Engineer: The target is a bacterial YdhG-like domain-containing protein: MSGNKTKPNNVSVDEFLATVSQERADEARKIIAIMARITGEPAVMWGPSIIGFGSVHYKYDSGREGDMPLLGFSPRKASLTIYFMEGFDQYEDELAQLGKVRTSKGCLYVTKLTNIDIGVLTNMIESSYKLYIKT

The starting nanobody, numbered sequentially along its chain, is: QVQLVESGGGLVQPGGSLRLSCAASGITSSFYVMGWYRQAPGKQRELVARSLLSGAAIYADSVKGRFTISRDNDKSTVYLQMNSLKPEDTAVYYCNIVIFDFRPPSDTESWGQGTQVTVSS

Computed backbone of the complex, before any changes:
């Protein structure tokens, strides 16, 4: 039983960040510090561009199984993309205070960290993490 | 393309129970979340419950303690057990899936066509 799952890889986060602009790398390191502090986990590459923290194992009744990071984000050319797999329905107040962002159903897109309140973002990330440590 | 097939809606008296199910097909990623939303006439669609891969579940305050989301991961099916139903729960209930992709980072949302739940004496 195999799945098409994203896995940690051997590329170091520092090696990956050398491939993006210096501004984006500096922003990514700020998000890394936040997520590492919240999770107590080191930053690890998942796939080609995702920086993830922690791991949770899941198993379907069929025996199909895999791993996923507890928190993750990707420093992209156009934006930092931060996963909130629980969606944003519960973050209406935070999103109103956060600043200049865009959302999909489960991704937060931040063009520049200086356009947002990092404290509000930190609170959202912490709330998201707490969902995954309750099983 | 992902398709969602809902079932289990109907007419029930206050205090009664219903179990909704939603079978998903065409899922190619192991990273997805499924859930239930509802829309009453003249109101906006609202989250009812969402099931995460980690086993965590999110519920609207109005349904906590009465509704339980669960899933059969073998068939990518999600269920909503609805107990102690009230007239206020009358709505069209929609199954939802969000599939996450990492190449590149993105998500794709799909909806079912909805199933009517009517709670009336």
């Amino acid at each position: 039983m195999s799945g098409n799952k994203t896995k940690p890889n051997n590329v170091s986060v520092d090696e990956f960040l050398a491939t993006v602009s210096q501004e984006r790398a500096d922003e990514a390191r700020k998000i890394i510090a936040i997520m590492a502090r919240i999770t107590g986990e080191p930053a690890v590459m998942w796939g080609p561009s995702i920086i993830g923290f922690g791991s949770v194992h899941y198993k379907y009744d069929s025996g199909r199984e895999g791993d996923m990071p507890l928190l993750g984000f990707s420093p992209r050319k156009a934006s930092l993309t931060i996963y909130f797999m629980e969606g944003f329905d519960q973050y209406e107040d935070e999103l109103a205070q956060l600043g200049k962002v865009r959302t999909s159903k489960g991704c937060l897109y931040v063009t520049k960290l200086t356009n947002i309140d990092i404290g509000v973002l930190t609170n959202m990330i912490e709330s998201s993490y707490k969902l995954y440590i309750k099983t | 393309q992902v398709q969602l097939v809902e079932s289990g809606g109907g007419l029930v008296q206050p205090g009664g129970s219903l179990r909704l199910s939603c079978a998903a097909s065409g899922i190619t990623s192991s990273f997805y979340v499924m859930g239930w939303y509802r829309q009453a006439p003249g109101k906006q669609r609202e989250l009812v419950a969402r099931s995460l891969l980690s086993g965590a579940a999110i519920y609207a305050d109005s349904v906590k303690g009465r509704f339980t989301i669960s899933r059969d991961n073998d068939k990518s099916t999600v269920y909503l057990q609805m107990n102690s139903l009230k007239p206020e729960d009358t709505a069209v209930y929609y199954c939802n899936i969000v599939i996450f992709d990492f190449r590149p980072p993105s998500d794709t949302e799909s909806w079912g066509q909805g199933t009517q739940v009517t709670v009336s004496s």

All structures and effects on binding here are computed, not measured.

What does p.Phe100Val/p.Asp107Pro do in the first round?

Analyst: Predicted affinity decreases sharply. In the binder's CDR3, Phe100 rests against target Tyr83, Met85 and Gly106, while Asp107 hydrogen-bonds to target Ser104 and the backbone of Gly106 and Cys107. The variant has no reliable placement. Valine offers less surface and proline lacks the carboxylate, so either could be responsible.

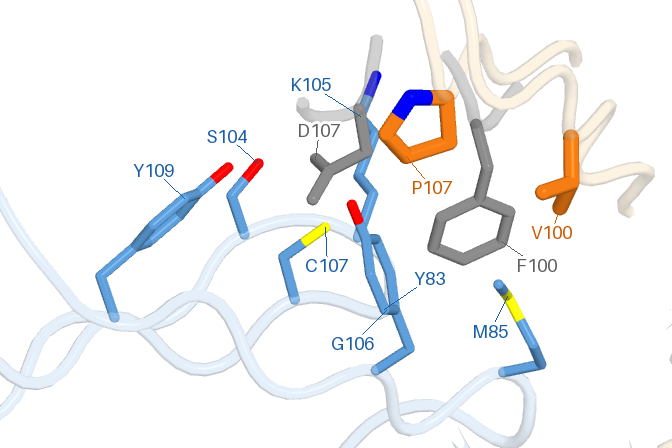
Binder p.Phe100Val/p.Asp107Pro near target Tyr83, Met85 and Ser104, with old side chains gray, new ones orange and target residues blue. Only one of the repeated predictions is pictured each time, with dashes for its possible hydrogen bonds; a bond that most other predictions lack is treated as absent in the text.

Engineer: What about p.Val98Ala/p.Ser106Arg?

Analyst: The calculation strongly disfavors it, leaving the binding mode uncertain. In CDR3, Val98 contacts target Lys105, and Ser106 grazes target Tyr83 and Cys107. Alanine may give up packing, or arginine may crowd the loop.

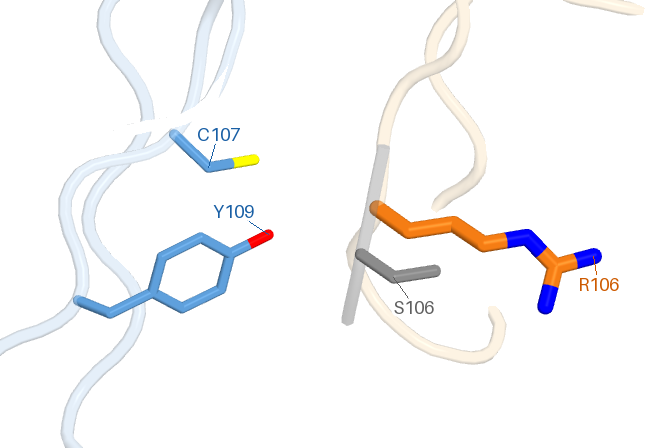
Binder p.Ser106Arg beside target Cys107 and Tyr109.

Engineer: And p.Asp107Leu alone?

Analyst: Predicted affinity decreases steeply, with no dependable pose. Leucine is close to aspartate in size, but its side chain cannot hydrogen-bond. That suggests the target's Ser104 to Cys107 turn needs a polar partner.

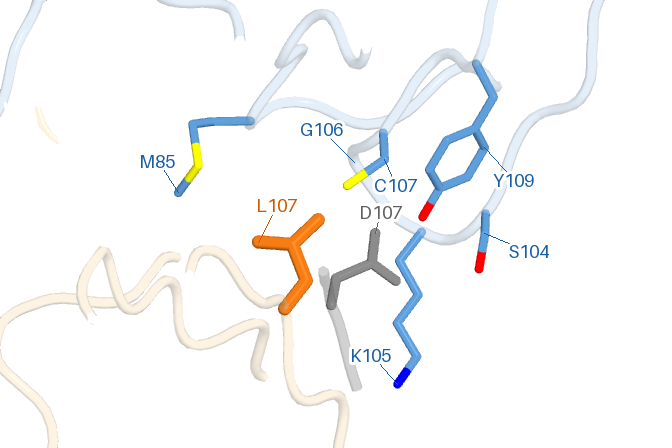
Binder p.Asp107Leu beside target Ser104, Gly106 and Cys107.

Engineer: How does p.Pro105Asp/p.Glu109Ser fare?

Analyst: It is disfavored by the calculation, and its placement is unclear. In CDR3, Pro105 nestles among target Ser74, Arg76, Thr81 and Tyr83, and Glu109 forms a salt bridge with target Lys105. Aspartate sacrifices proline's rigid, nonpolar ring and serine removes the charge; either might matter.

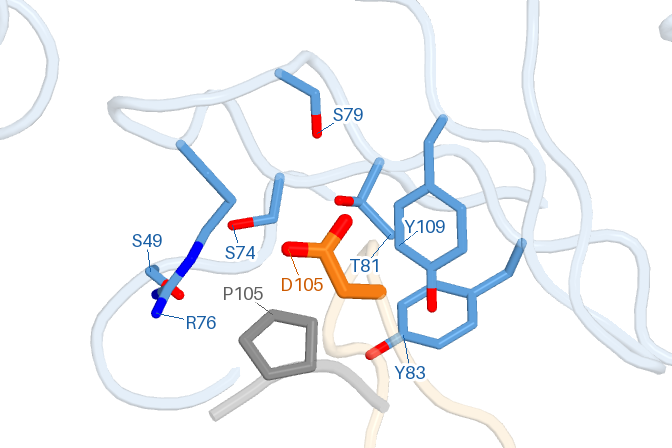
Binder p.Pro105Asp, laid onto the earlier pose, near target Arg76, Thr81 and Tyr83.

Engineer: What happens with p.Phe100Trp/p.Arg103Val?

Analyst: There is a large decrease in predicted affinity, and no trustworthy complex emerges. Tryptophan may be too big for Phe100's place by target Tyr83 and Met85. However, CDR3's Arg103 lies against target Pro48, which a short valine might not reach.

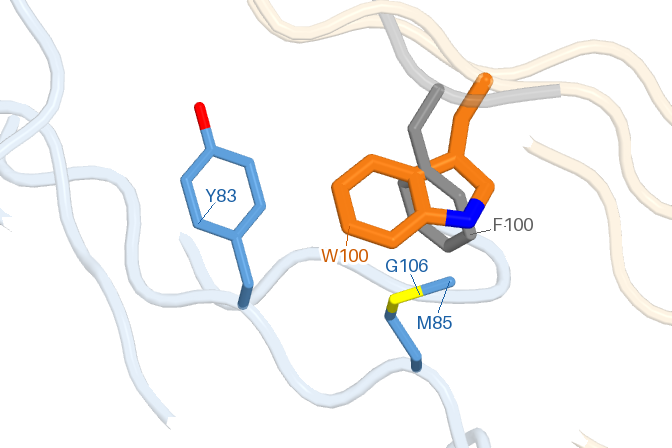
Binder p.Phe100Trp near target Tyr83, Met85 and Gly106.

Engineer: And p.Phe102Trp/p.Glu109Trp?

Analyst: This pair is heavily disfavored by the calculation, with its pose unresolved. CDR3's Phe102 fits against target Thr6, Ile50 and Tyr83, where a larger ring might clash. Tryptophan at binder position 109 also cannot form the salt bridge to target Lys105.

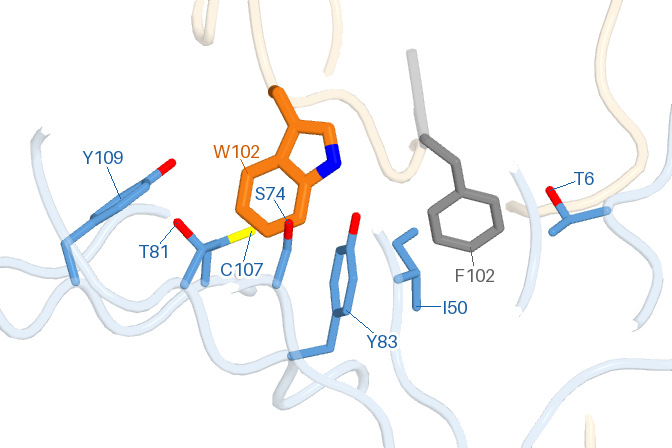
Binder p.Phe102Trp, laid onto the earlier pose, near target Thr6, Ile50 and Tyr83.

Engineer: What comes of p.Ser29Leu/p.Phe100Ile?

Analyst: Predicted affinity decreases greatly, and the new contacts cannot be trusted. Ser29, in CDR1, only brushes target Asn4, so I suspect the loss of Phe100's flat ring against target Tyr83 and Met85. Still, no round changes Phe100 alone.

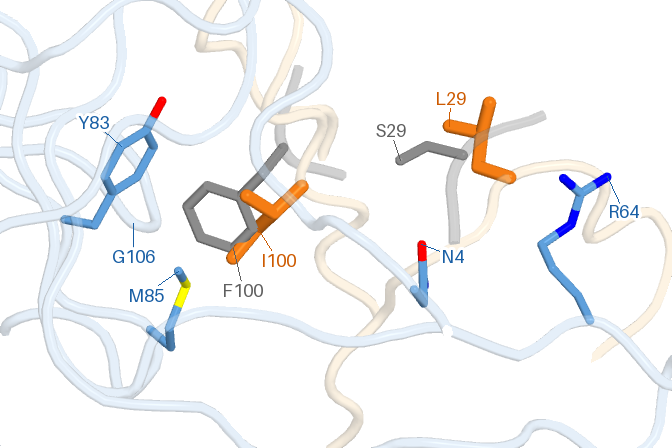
Binder p.Ser29Leu/p.Phe100Ile near target Asn4, Tyr83 and Met85.

Engineer: How about p.Ser106Val by itself?

Analyst: The calculation disfavors it by a wide margin and finds no convincing pose. Binder Ser106's faint contacts with target Tyr83 and Cys107 do not explain that. Perhaps the loop's shape needs a small residue here, which would also fit the arginine result.

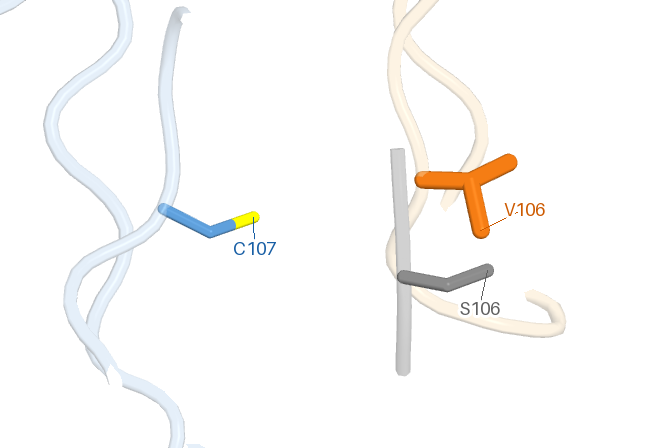
Binder p.Ser106Val beside target Cys107.

Engineer: What does p.Leu52Ser/p.Asp101Leu give?

Analyst: A steep decrease in predicted affinity, with uncertain docking. Leu52, in CDR2, leans on target Glu86 and Tyr132, and serine would cover less of them. CDR3's Asp101 makes a backbone hydrogen bond to target Tyr83, which leucine could keep unless the loop shifts.

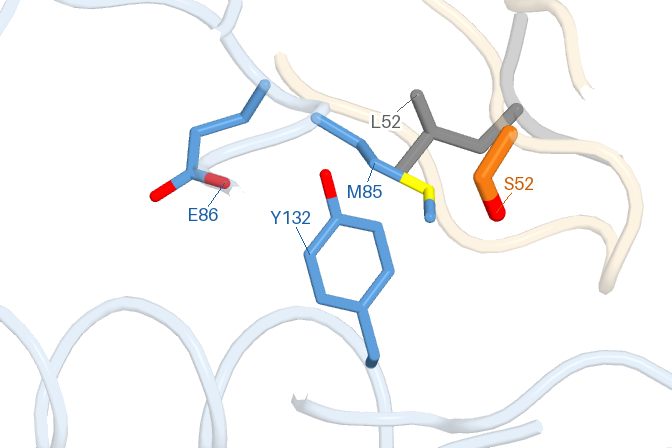
Binder p.Leu52Ser near target Met85, Glu86 and Tyr132.

Engineer: And p.Ser29Asn/p.Ser30Arg?

Analyst: Predicted affinity increases, making this the incumbent. In CDR1, Asn29 now meets target Arg64, where serine only skimmed target Asn4. Arg30 gives up Ser30's backbone hydrogen bond to target Tyr60 and scarcely reaches that residue. In the framework, Ser76 gains a hydrogen bond to target Asp61, and Tyr37 adds packing against target Asp89. A small repositioning may explain the gain, but neither replacement can be credited alone.

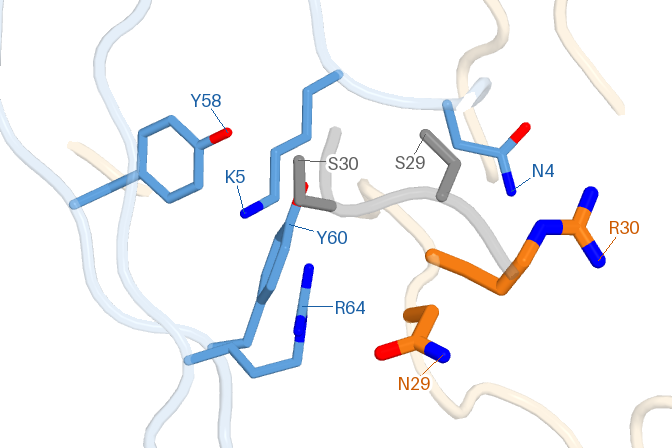
Binder p.Ser29Asn/p.Ser30Arg near target Asn4, Tyr60 and Arg64.

Engineer: On that incumbent, what does p.Val98Tyr/p.Asp107Thr do?

Analyst: It is strongly disfavored by the calculation and cannot be placed reliably. Tyrosine may crowd target Lys105, which Val98 touches. Threonine is polar, but shorter than aspartate and uncharged, so it may miss Asp107's hydrogen bonds to target Ser104 and the backbone of Lys105 and Gly106.

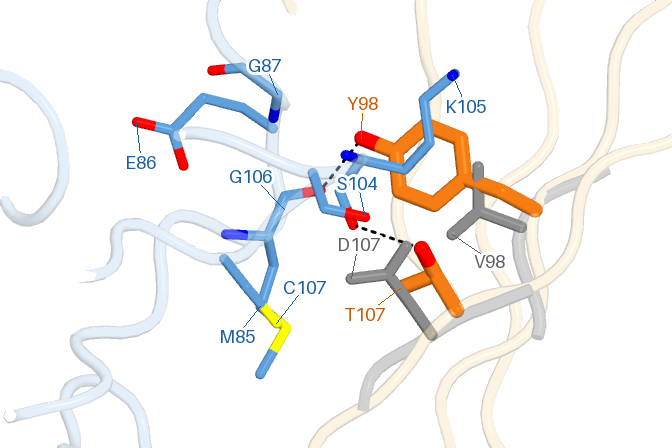
Binder p.Val98Tyr/p.Asp107Thr near target Ser104, Lys105 and Gly106.

Engineer: What about p.Phe31Lys?

Analyst: Predicted affinity decreases sharply. CDR1's Phe31 sits against target Tyr58, Tyr60 and Met68. Lysine still touches Tyr58 and Met68 and hydrogen-bonds to both tyrosines, while binder Asp107 loses its bond to the backbone of target Lys105. The new bonds probably do not repay the cost of putting a charge in a largely nonpolar patch.

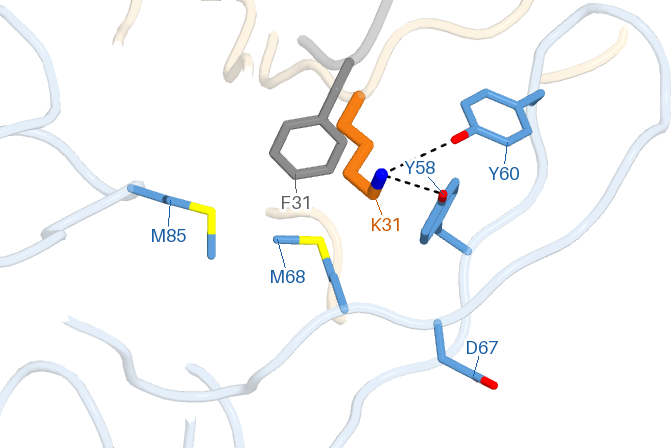
Binder p.Phe31Lys among target Tyr58, Tyr60 and Met68.

Engineer: How does p.Ser54Asn fare?

Analyst: The calculation favors it, so it joins the incumbent. In CDR2, Ser54 touches target Tyr132, whereas asparagine reaches target Val56. Nearby, binder Leu52 gains contact with target Leu131, and binder Leu53 with target Val56 and Met85. The longer side chain seems to settle both leucines against hydrophobic surface.

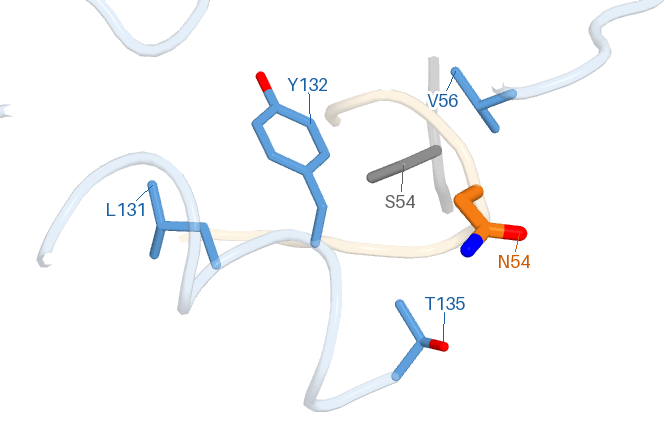
Binder p.Ser54Asn near target Val56, Leu131 and Tyr132.

Engineer: And p.Pro104Lys/p.Glu109Asp?

Analyst: Predicted affinity is essentially unchanged, and the incumbent stays. CDR3's Pro104 hardly contacts target Arg76, while Lys104 makes a backbone hydrogen bond to it. The shorter Asp109 still touches target Lys105 but loses the salt bridge. Binder Tyr32 and Arg71 pick up target Tyr60, while binder Asn29 loses a hydrogen bond to target Arg64 and binder Arg103 leaves target Pro48. Gains and losses may cancel.

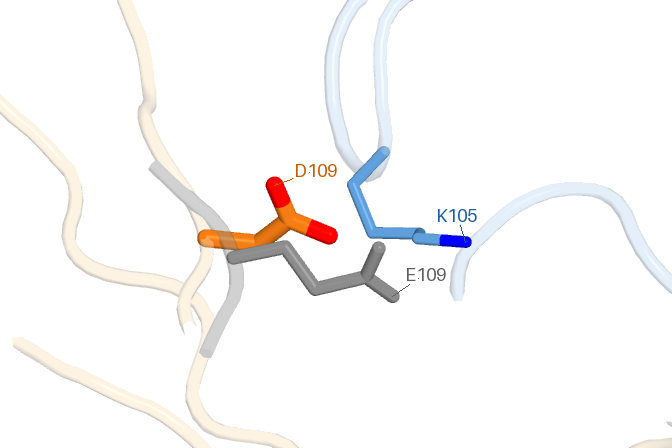
Binder p.Glu109Asp beside target Lys105.

Engineer: What happens with p.Phe31Val/p.Glu109Asp?

Analyst: Predicted affinity increases, and both replacements enter the incumbent. Phe31 contacts target Tyr58, Met68 and Met85, with a backbone hydrogen bond to Tyr60; valine keeps only Tyr58. Asp109 again touches target Lys105 without a salt bridge. Elsewhere, binder Asn54 gains packing and a hydrogen bond to the backbone of target Tyr132, as binder Leu53 and Ala56 leave that residue, and binder Pro105 reaches target Ile50. A smaller, uncharged residue at position 31 may let the loops reseat, though neither replacement is tested alone.

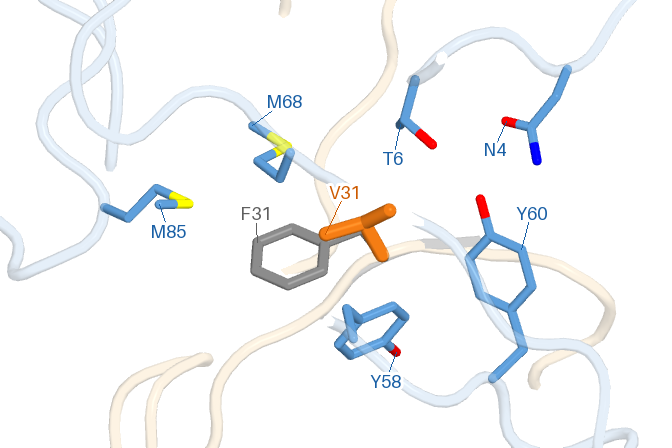
Binder p.Phe31Val near target Tyr58, Tyr60 and Met68.

Engineer: Which design is best overall?

Analyst: The one carrying p.Ser29Asn/p.Ser30Arg/p.Phe31Val/p.Ser54Asn/p.Glu109Asp. Its predicted affinity is far above the start's, and its interface is modelled with confidence: QVQLVESGGGLVQPGGSLRLSCAASGITNRVYVMGWYRQAPGKQRELVARSLLNGAAIYADSVKGRFTISRDNDKSTVYLQMNSLKPEDTAVYYCNIVIFDFRPPSDTDSWGQGTQVTVSS

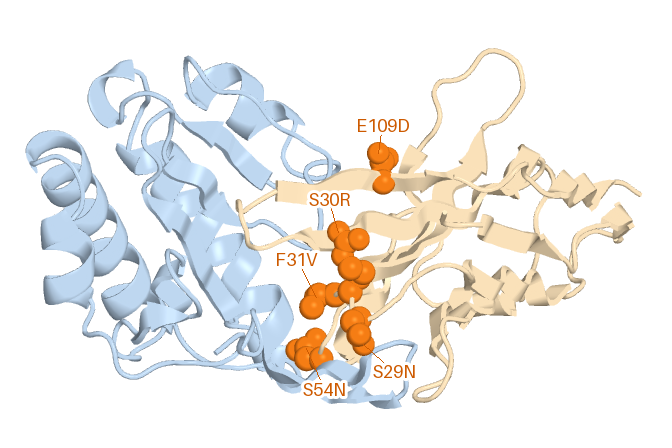
The final complex, with the target pale blue, the binder pale orange and side chains that differ from the start as orange spheres.

Engineer: So what does this target want from a binder?

Analyst: The predictions favor preserving the core of CDR3. That means phenylalanines at 100 and 102 and proline at 105 around target Tyr83, valine at 98 against target Lys105, a small serine at 106, and aspartate at 107 bonding to the target's Ser104 to Cys107 turn. Only positions 106 and 107 are tested singly, so the others are less certain. Aspartate is tolerated at 109 without the salt bridge.

In CDR2, the predictions favor leucines at 52 and 53 against the target's Val56, Met85, Leu131 and Tyr132, with asparagine at 54. Binder Arg50 and Tyr37 supply hydrogen bonds to target Glu86 and Asp89, though neither is varied. In CDR1, the favored design has polar residues at 29 and 30 and a nonpolar one at 31, facing target Tyr58.

The calculation argues against lysine at binder position 31, bulkier residues at 106 and losing the carboxylate at 107, and more tentatively against resizing either CDR3 phenylalanine.